# Minibinder interface with the RRM domain-containing protein ECU09_1470

The target was the RRM domain-containing protein ECU09_1470 from Microsporidia.

Target sequence: MQSTRKTNQLAIPDLSGKVTIGDLLEAFSSYEKEIISIKLSKQRRSRDEDLKVGYVEFETVEDTEKAYGEGSVKVAGEAKALHYAKRKDQRMKERVIVSSKKVYISGIPEDTDKDELSALLGNCRISGGDKGKNYLFAEYDNSEEQERALSKINNMKIKGSKLFAMPAYEKANIGRIGRRKGDFN

Starting minibinder sequence: RKYRYRVEVRQRPSPDGTVIVYVDIPGVRDEDRDEEVEYAFLFRVPGPADRRWLRRYARLALRRLRRLQ

In silico complex, binder last:
């Protein structure tokens, strides 16, 4: 019996061979901010037709539940069923996400005064910037402050040097037991 | 290293002013099926990404992909 086990990924089978990643993006456009990946592969049990299966991975199980709750999705003009994808080795895999609070900043002159830098960056927690590095990380309290900081810093110069800022990335392990990283040593 | 993926990076603005950066990797080998599959990885960013941002997101996508292998 097929389990209705909730995961952070949906499977969309029976897609026409002409379906593209772009068609899936359009079909899930109202969830575009919650999607972290899309996979499109050949459907092996359809040897009579050249069919595909789409997989759409969301940031959270809750986001996936919202999309699943629609029951079906229109892909390239055709209604398609939604299924939760199997959760195979997901807890053993490292996820890389874009931080909503932390900013990576580069272009900082080595001789920059730390007090001046702190004043320019505002209310945040500074980390990184090891000796000889021209970059650091600034973590803000929330995503609104991060967005304002990104805009501000990218229009900034220190001693004539233009700064460069982008959202930092983070590693996230799924599941407590799956947080071990020894599999990849 | 032994294998380098062909990567395409695009960005599309959202109605709320944010941007979605797409990293498309069209020729990924499926370990279980000995066939190629297509991936896209999506990143939400506050505004248009310049070349340095796009390169960093491409590296993040490739790292994510290697973990899926």
């Amino acid at each position: 019996m097929q389990s209705t086990r909730k995961t952070n990924q949906l499977a969309i089978p029976d897609l026409s061979g002409k379906v593209t990643i772009g068609d899936l993006l359009e079909a899930f456009s109202s969830y575009e901010k919650e999607i972290i990946s899309i996979k499109l592969s050949k459907q092996r049990r359809s040897r009579d037709e050249d069919l595909k299966v789409g997989y759409v991975e969301f940031e959270t199980v809750e986001d996936t539940e919202k999309a699943y709750g629609e029951g079906s999705v229109k892909v390239a003009g055709e209604a398609k069923a939604l299924h939760y994808a199997k959760r195979k080795d997901q807890r053993m895999k490292e996820r890389v996400i874009v931080s909503s609070k932390k900013v990576y900043i580069s272009g900082i002159p080595e001789d920059t005064d730390k007090d001046e830098l702190s004043a320019l960056l505002g209310n945040c927690r500074i980390s990184g910037g090891d000796k000889g590095k021209n970059y650091l990380f600034a973590e803000y309290d929330n995503s609104e402050e991060q967005e304002r900081a990104l805009s501000k810093i990218n229009n900034m110069k220190i001693k004539g040097s233009k700064l460069f800022a982008m959202p930092a990335y983070e590693k996230a392990n799924i599941g407590r037991i799956g947080r071990r990283k020894g599999d990849f040593n | 290293r032994k294998y380098r993926y062909r990567v395409e990076v695009r960005q599309r603005p959202s109605p709320d002013g944010t941007v979605i950066v797409y990293v498309d990797i069209p020729g990924v080998r499926d370990e279980d099926r000995d066939e190629e599959v297509e991936y896209a990885f999506l990143f939400r960013v506050p505004g248009p990404a310049d070349r340095r941002w796009l390169r960093r997101y491409a590296r993040l996508a490739l790292r994510r992909l290697r973990r899926l292998q």

All structures here were generated by a model, and their effects on binding were predicted from those structures rather than measured.

## The far end of binder strand 4

The first mutant carried F43R, replacing a phenylalanine that rested on the target's V98. It ranked far worse than the starting design, which remained the template. The model found no reliable placement for the binder, possibly because a charged side chain was a poor partner for the nonpolar valine.

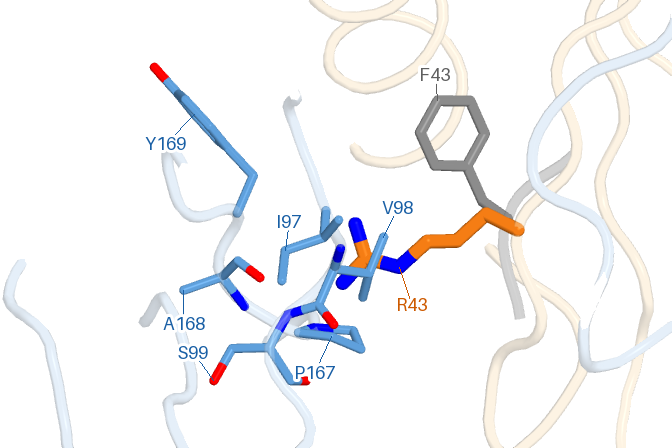
F43R, laid onto the earlier design's pose near target V98, P167 and Y169, with the old side chain in gray, the new one in orange and target residues in blue. Throughout, dashed lines are the polar contacts of just the one model drawn; a bond that most other predictions lack is treated as absent in the text.

Next door, L42H changed a leucine that touched target L25 and I35 and shared a backbone hydrogen bond with target I36. This was predicted to destabilize the complex severely. No trustworthy pose emerged, suggesting that the polar imidazole ring did not suit these aliphatic neighbors.

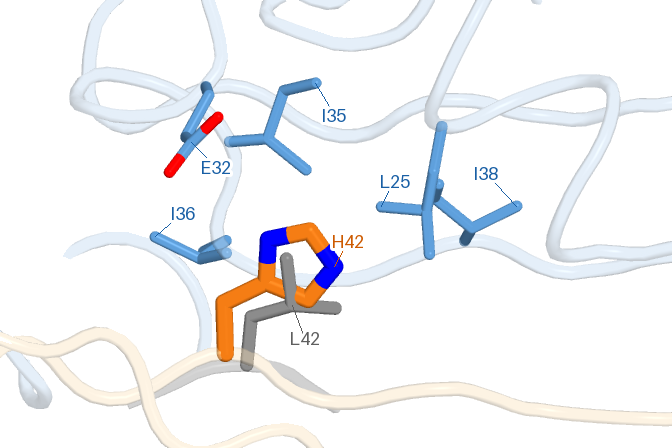
L42H beside target L25, I35 and I36.

L42V shortened the same leucine. The mutant ranked about level with the template and was not kept. Valine retained the backbone bond and lay against target I35 and I36, though it no longer reached L25. At target E32, a hydrogen bond from binder S14 replaced one from Y22. Nonpolar character apparently mattered more at position 42 than length.

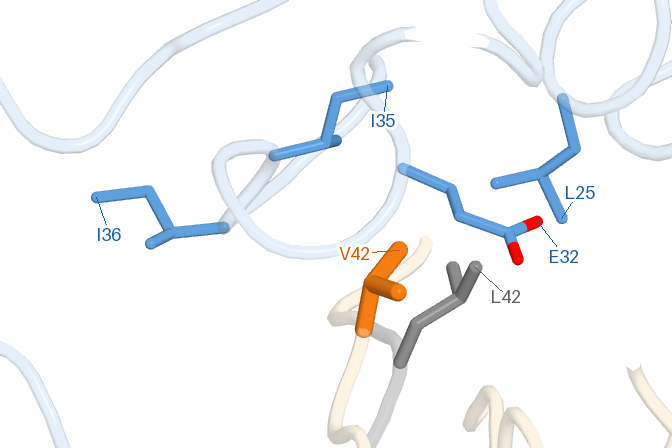
L42V with target L25, E32, I35 and I36.

## The binder loop at position 16

Binder D16 formed a salt bridge with target K33, and D16Q took away its charge. The mutant came out behind in the prediction. Glutamine still touched K33 and hydrogen-bonded to it, but the binder shifted and its R56 left target Y104. A neutral hydrogen bond was probably an incomplete substitute for the charge pair.

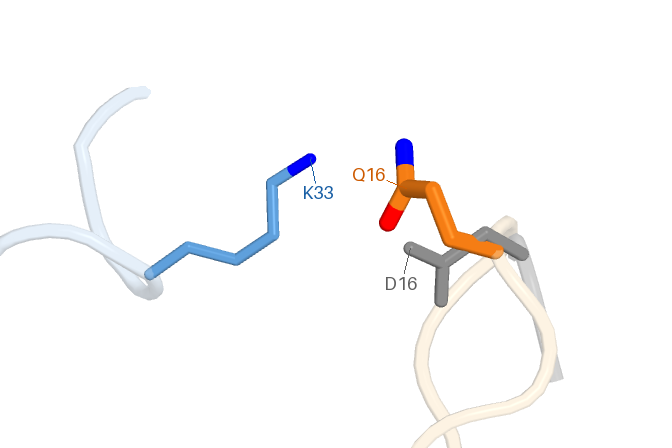
D16Q beside target K33, with the old binder laid onto the new pose.

## Along binder strand 4

Y39F removed the hydroxyl from a tyrosine that lay against target K39. Predicted binding was essentially unchanged, and the template stayed as it was. Phenylalanine made the same contact, so the hydroxyl seemed to contribute little.

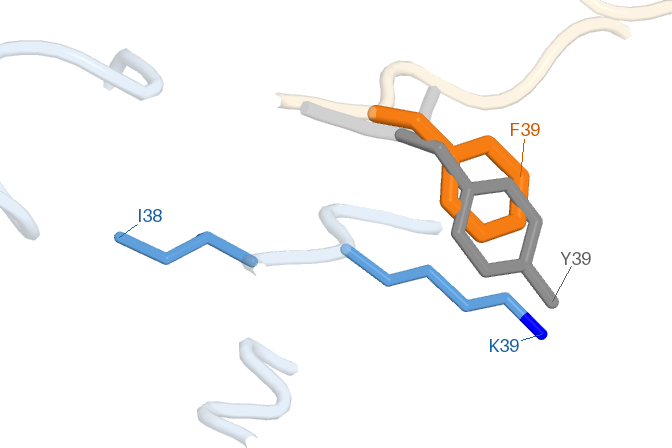
Y39F next to target I38 and K39.

E35Q put an amide in place of a glutamate that only grazed target K42 and R44. The change was predicted to boost binding, and this mutant became the template. Glutamine settled against K42 and hydrogen-bonded to its backbone. The benefit may have come from those contacts or simply from removing glutamate, although it was not obvious why an acid would be unfavorable beside basic residues.

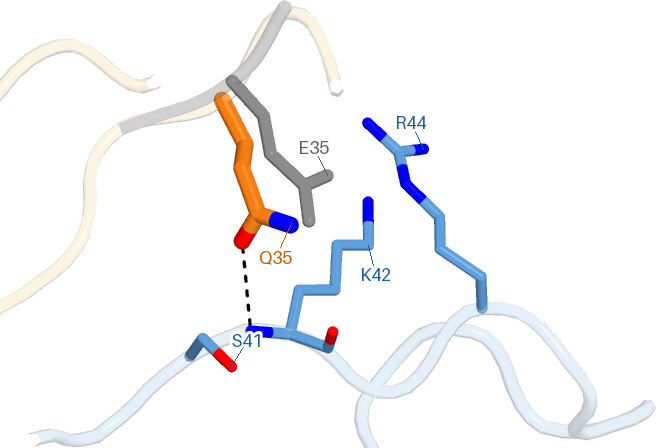
E35Q near target S41, K42 and R44.

Y39I exchanged the ring lying on target K39 for a branched aliphatic group. It ranked worse than the template. Isoleucine still touched K39, but binder P46, W53 and R56 lost their respective contacts with target E147, F164 and Y104. Since phenylalanine had been tolerated, a flat ring may have helped seat the binder, though the local contact did not explain these distant losses.

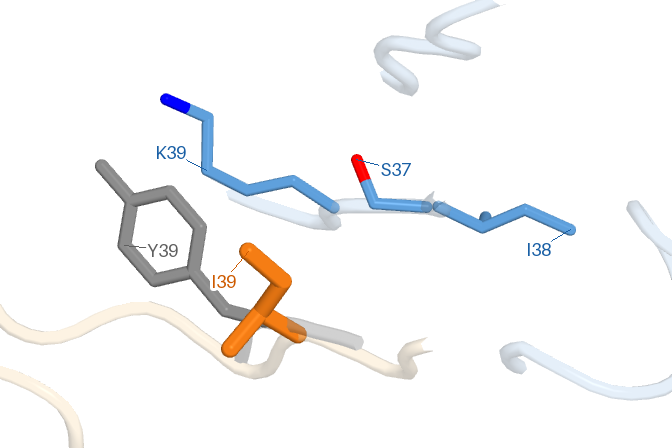
Y39I with target S37, I38 and K39.

Q35G removed the side chain that touched target K42 and bonded to its backbone. The prediction put this mutant on a par with the template, so Q35 stayed. Glycine had no lasting contact with the target, while binder D30 gained a salt bridge to target K39. Either that bridge compensated, or the earlier gain owed more to losing glutamate than to glutamine's hydrogen bond.

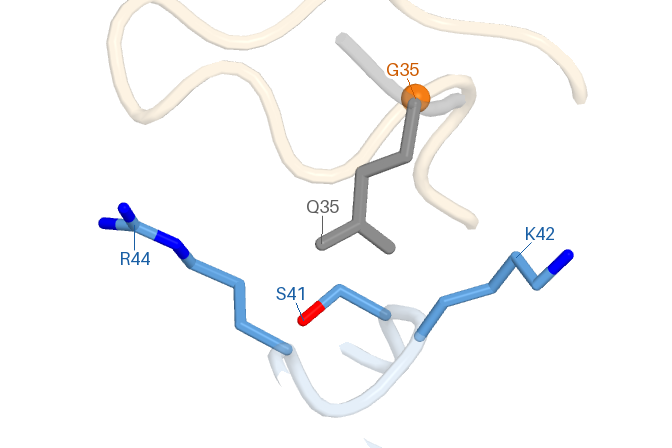
Q35G near target S41, K42 and R44.

F43L offered target V98 a leucine instead of the aromatic ring that had rested on it. The change was expected to hurt. Leucine kept no steady hold on the target, and binder Y57 also came away from V98. A new salt bridge between binder E38 and target K52 did not make up the difference. Together with the arginine result, this suggested that position 43 needed both nonpolar character and the bulk of a ring.

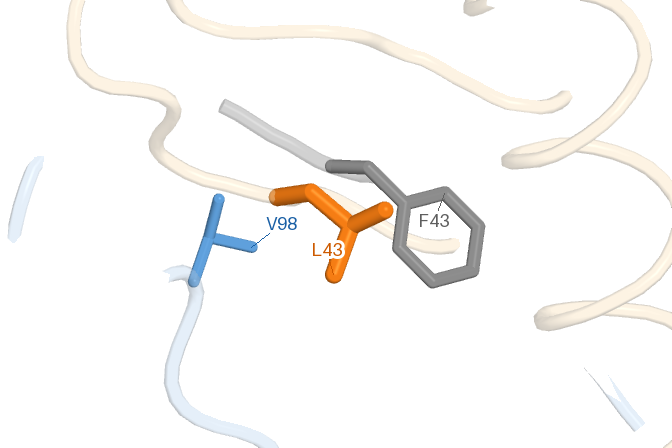
F43L beside target V98.

## The binder helix

W53M replaced a tryptophan that spread across target L150, F164, M166 and P167 and hydrogen-bonded to the backbone of A165. It made little difference to predicted binding and was not adopted. Methionine gave up the hydrogen bond but still met F164 and M166. Its long, flexible side chain seemed to cover the part of this hydrophobic patch that mattered most.

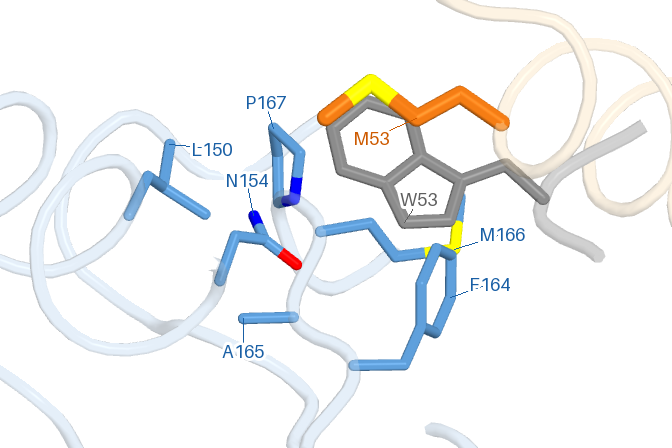
W53M among target L150, F164, A165, M166 and P167.

Further along the helix, R64Y changed an arginine that formed a salt bridge with target E57 but also pressed against the like-charged target R95. The mutant came out ahead in the prediction and became the template, with Q35 retained. Tyrosine lay against target M92 and R95 and hydrogen-bonded to the backbone of V96, while binder V45 gained contact with target V98. Relief of charge repulsion, along with the new packing and hydrogen bond, probably outweighed the lost salt bridge.

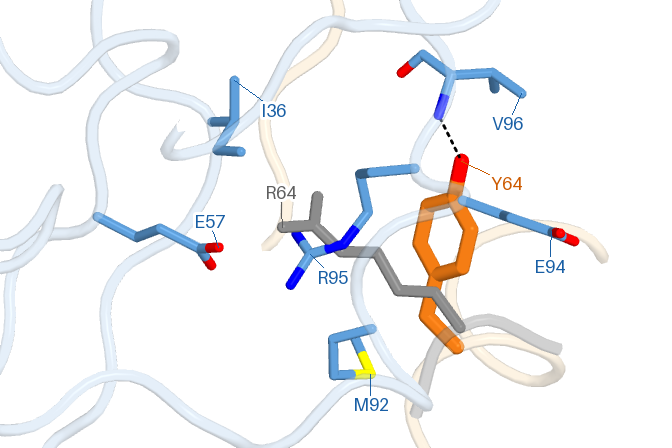
R64Y with target E57, M92, R95 and V96.

W53L placed leucine where tryptophan covered the target patch from L150 to P167 and bonded to the A165 backbone. This was predicted to diminish binding. Leucine only brushed A165 and M166, the binder moved, and its A40, V45 and P46 lost their respective contacts with target I21, V98 and P167. Unlike methionine, the shorter, branched side chain apparently could not reach far enough to engage F164 and M166.

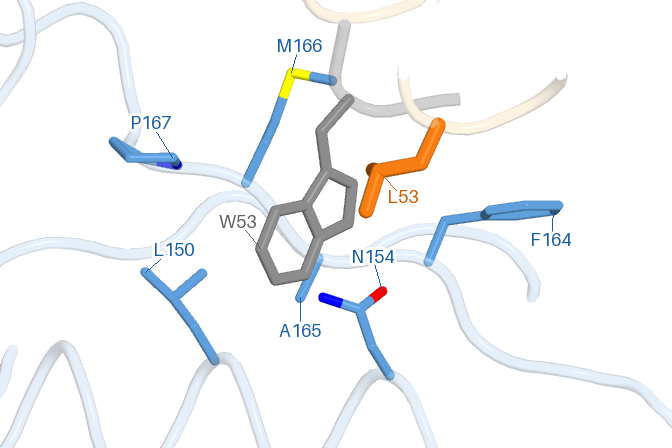
W53L among target L150, F164, A165, M166 and P167.

Binder Y57 nestled against target V98, M166 and Y169, and Y57E turned it into an acid. The mutant fell far behind the template in the prediction. The model could not settle on a bound arrangement. Losing the ring and putting a charge among largely nonpolar residues were both likely costs.

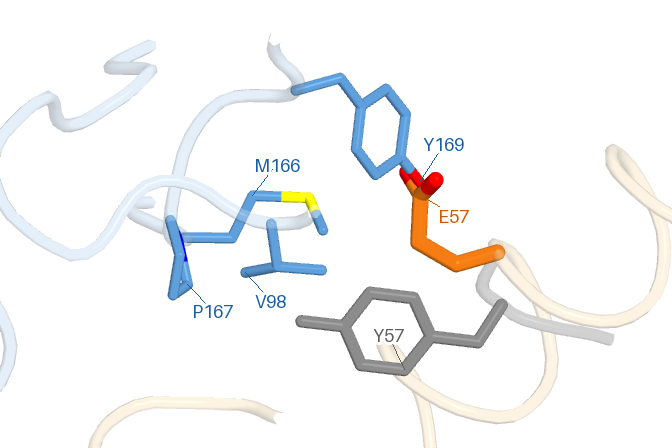
Y57E, laid onto the earlier design's pose, near target V98, M166, P167 and Y169.

## Binder strand 2 and the loop before strand 4

I20L moved the branch point of a side chain that touched target E32. The change was expected to help, and it joined Q35 and Y64 in the template. Leucine reached target L25 as well as E32. Binder R12 and R44 gained salt bridges to target E26 and E32, respectively, and binder Y22 met target I21. Some nonpolar contacts lapsed, including that of binder L42 with L25. Leucine's shape may have let this part of the binder sit more snugly against the target helix.

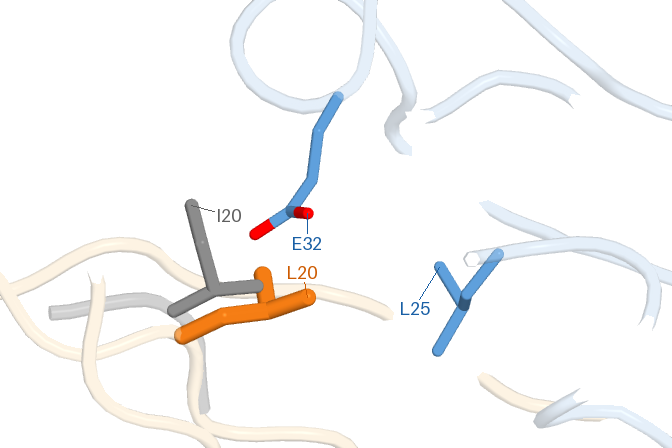
I20L beside target L25 and E32.

R33L replaced a loop arginine that lay against the target's R44, close to its positive charge. The mutant ranked worse and was set aside. Leucine touched target K39 and Y55 and made a backbone hydrogen bond to R44, and binder Q35, Y39 and L42 also picked up contacts. These gains did not explain the outcome. Removing an apparent repulsion was no guarantee of a better prediction.

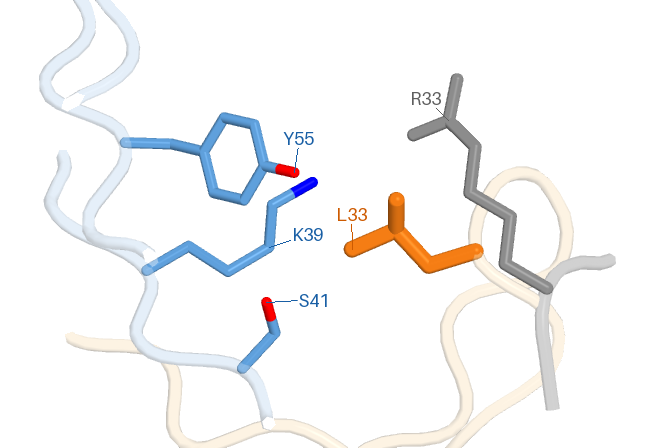
R33L near target K39, S41 and Y55, with the old binder laid onto the new pose.

## The binder helix and the loop leading into it

Y64R restored arginine where tyrosine leaned on target R95 and bonded to the backbone of V96, this time with L20 present. It was predicted to destabilize the complex greatly. The salt bridge to target E57 returned, but the pose shifted, and binder R12, Y22 and P46 lost their respective contacts with target E26, I21 and L150. In both directions the comparison favored tyrosine, perhaps because its hold on R95 and V96 helped position the whole binder.

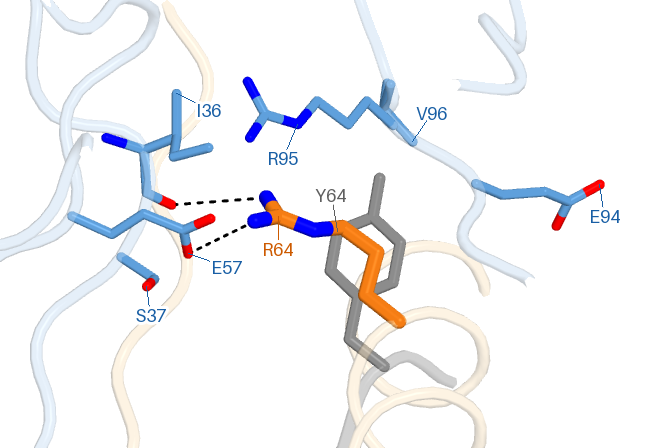
Y64R with target E57, R95 and V96.

A49Q enlarged a loop alanine that had no persistent contact with the target. The mutant ranked far worse than the template. Glutamine made no steady contact either, yet binder R12 lost its bridge to target E26, L20 left target L25 (which binder L42 regained), and P46 left target L150. Nothing at position 49 itself explained so large a drop, though the change may have disturbed the loop that set the helix against the sheet.

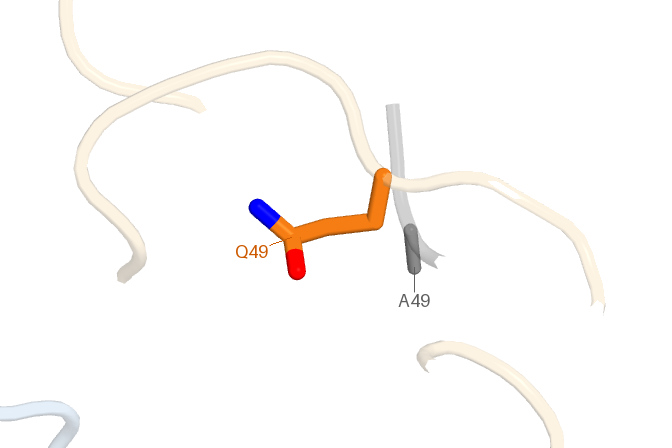
A49Q, with no target residue close enough to be drawn.

## Binder strand 2 at the target helix

Y22W enlarged a ring that touched target I21 and L25. The change was expected neither to help nor to hurt, and Y22 was retained. Tryptophan kept L25 but not I21, while binder V45 regained target V98 and binder P46 lost target L150. The site appeared to accept either aromatic residue without rewarding extra size.

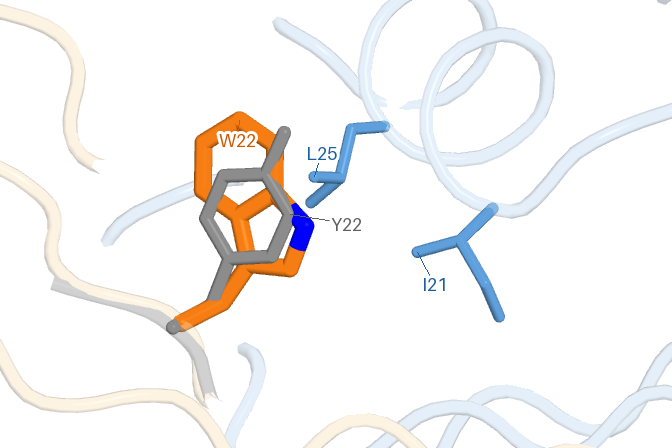
Y22W beside target I21 and L25.

## The whole interface

The best design combined I20L, E35Q and R64Y. It ranked far better than the starting design, and its interface was predicted with confidence.

Final minibinder sequence: RKYRYRVEVRQRPSPDGTVLVYVDIPGVRDEDRDQEVEYAFLFRVPGPADRRWLRRYARLALRYLRRLQ

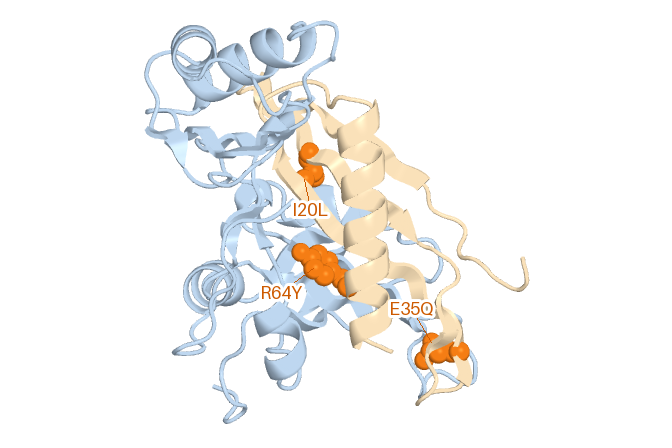
The whole final complex, with the target in pale blue, the binder in pale orange and the side chains that differ from the start as orange spheres.

The predictions favored a binder that paired a strand with the target's sheet, using backbone hydrogen bonds from binder E38, A40 and L42 to target L40, I38 and I36. Along that strand, they preferred an aromatic ring at 39, leucine or valine at 42, and phenylalanine at 43 against target V98. At position 35, glutamine and glycine did about equally well, and glutamine ranked above glutamate.

On the binder helix, the predictions favored tryptophan or methionine at 53 to reach target F164 and M166, and tyrosine at 57 against target V98, M166 and Y169. Tyrosine at 64, beside target R95 and V96, was preferred to arginine despite the salt bridge that arginine offered. Near target L25 and E32, leucine at 20 and an aromatic residue at 22 fitted well, with binder R12 and R44 pairing with nearby target glutamates and binder D16 with target K33.

The changes to avoid, by these predictions, were polar or charged residues at the nonpolar positions 42, 43 and 57, and shorter aliphatic replacements for the rings at 39, 43 and 53. The binder's loops were also best left with D16, R33 and A49, even though R33 sat beside a like charge and A49 had no steady contact with the target.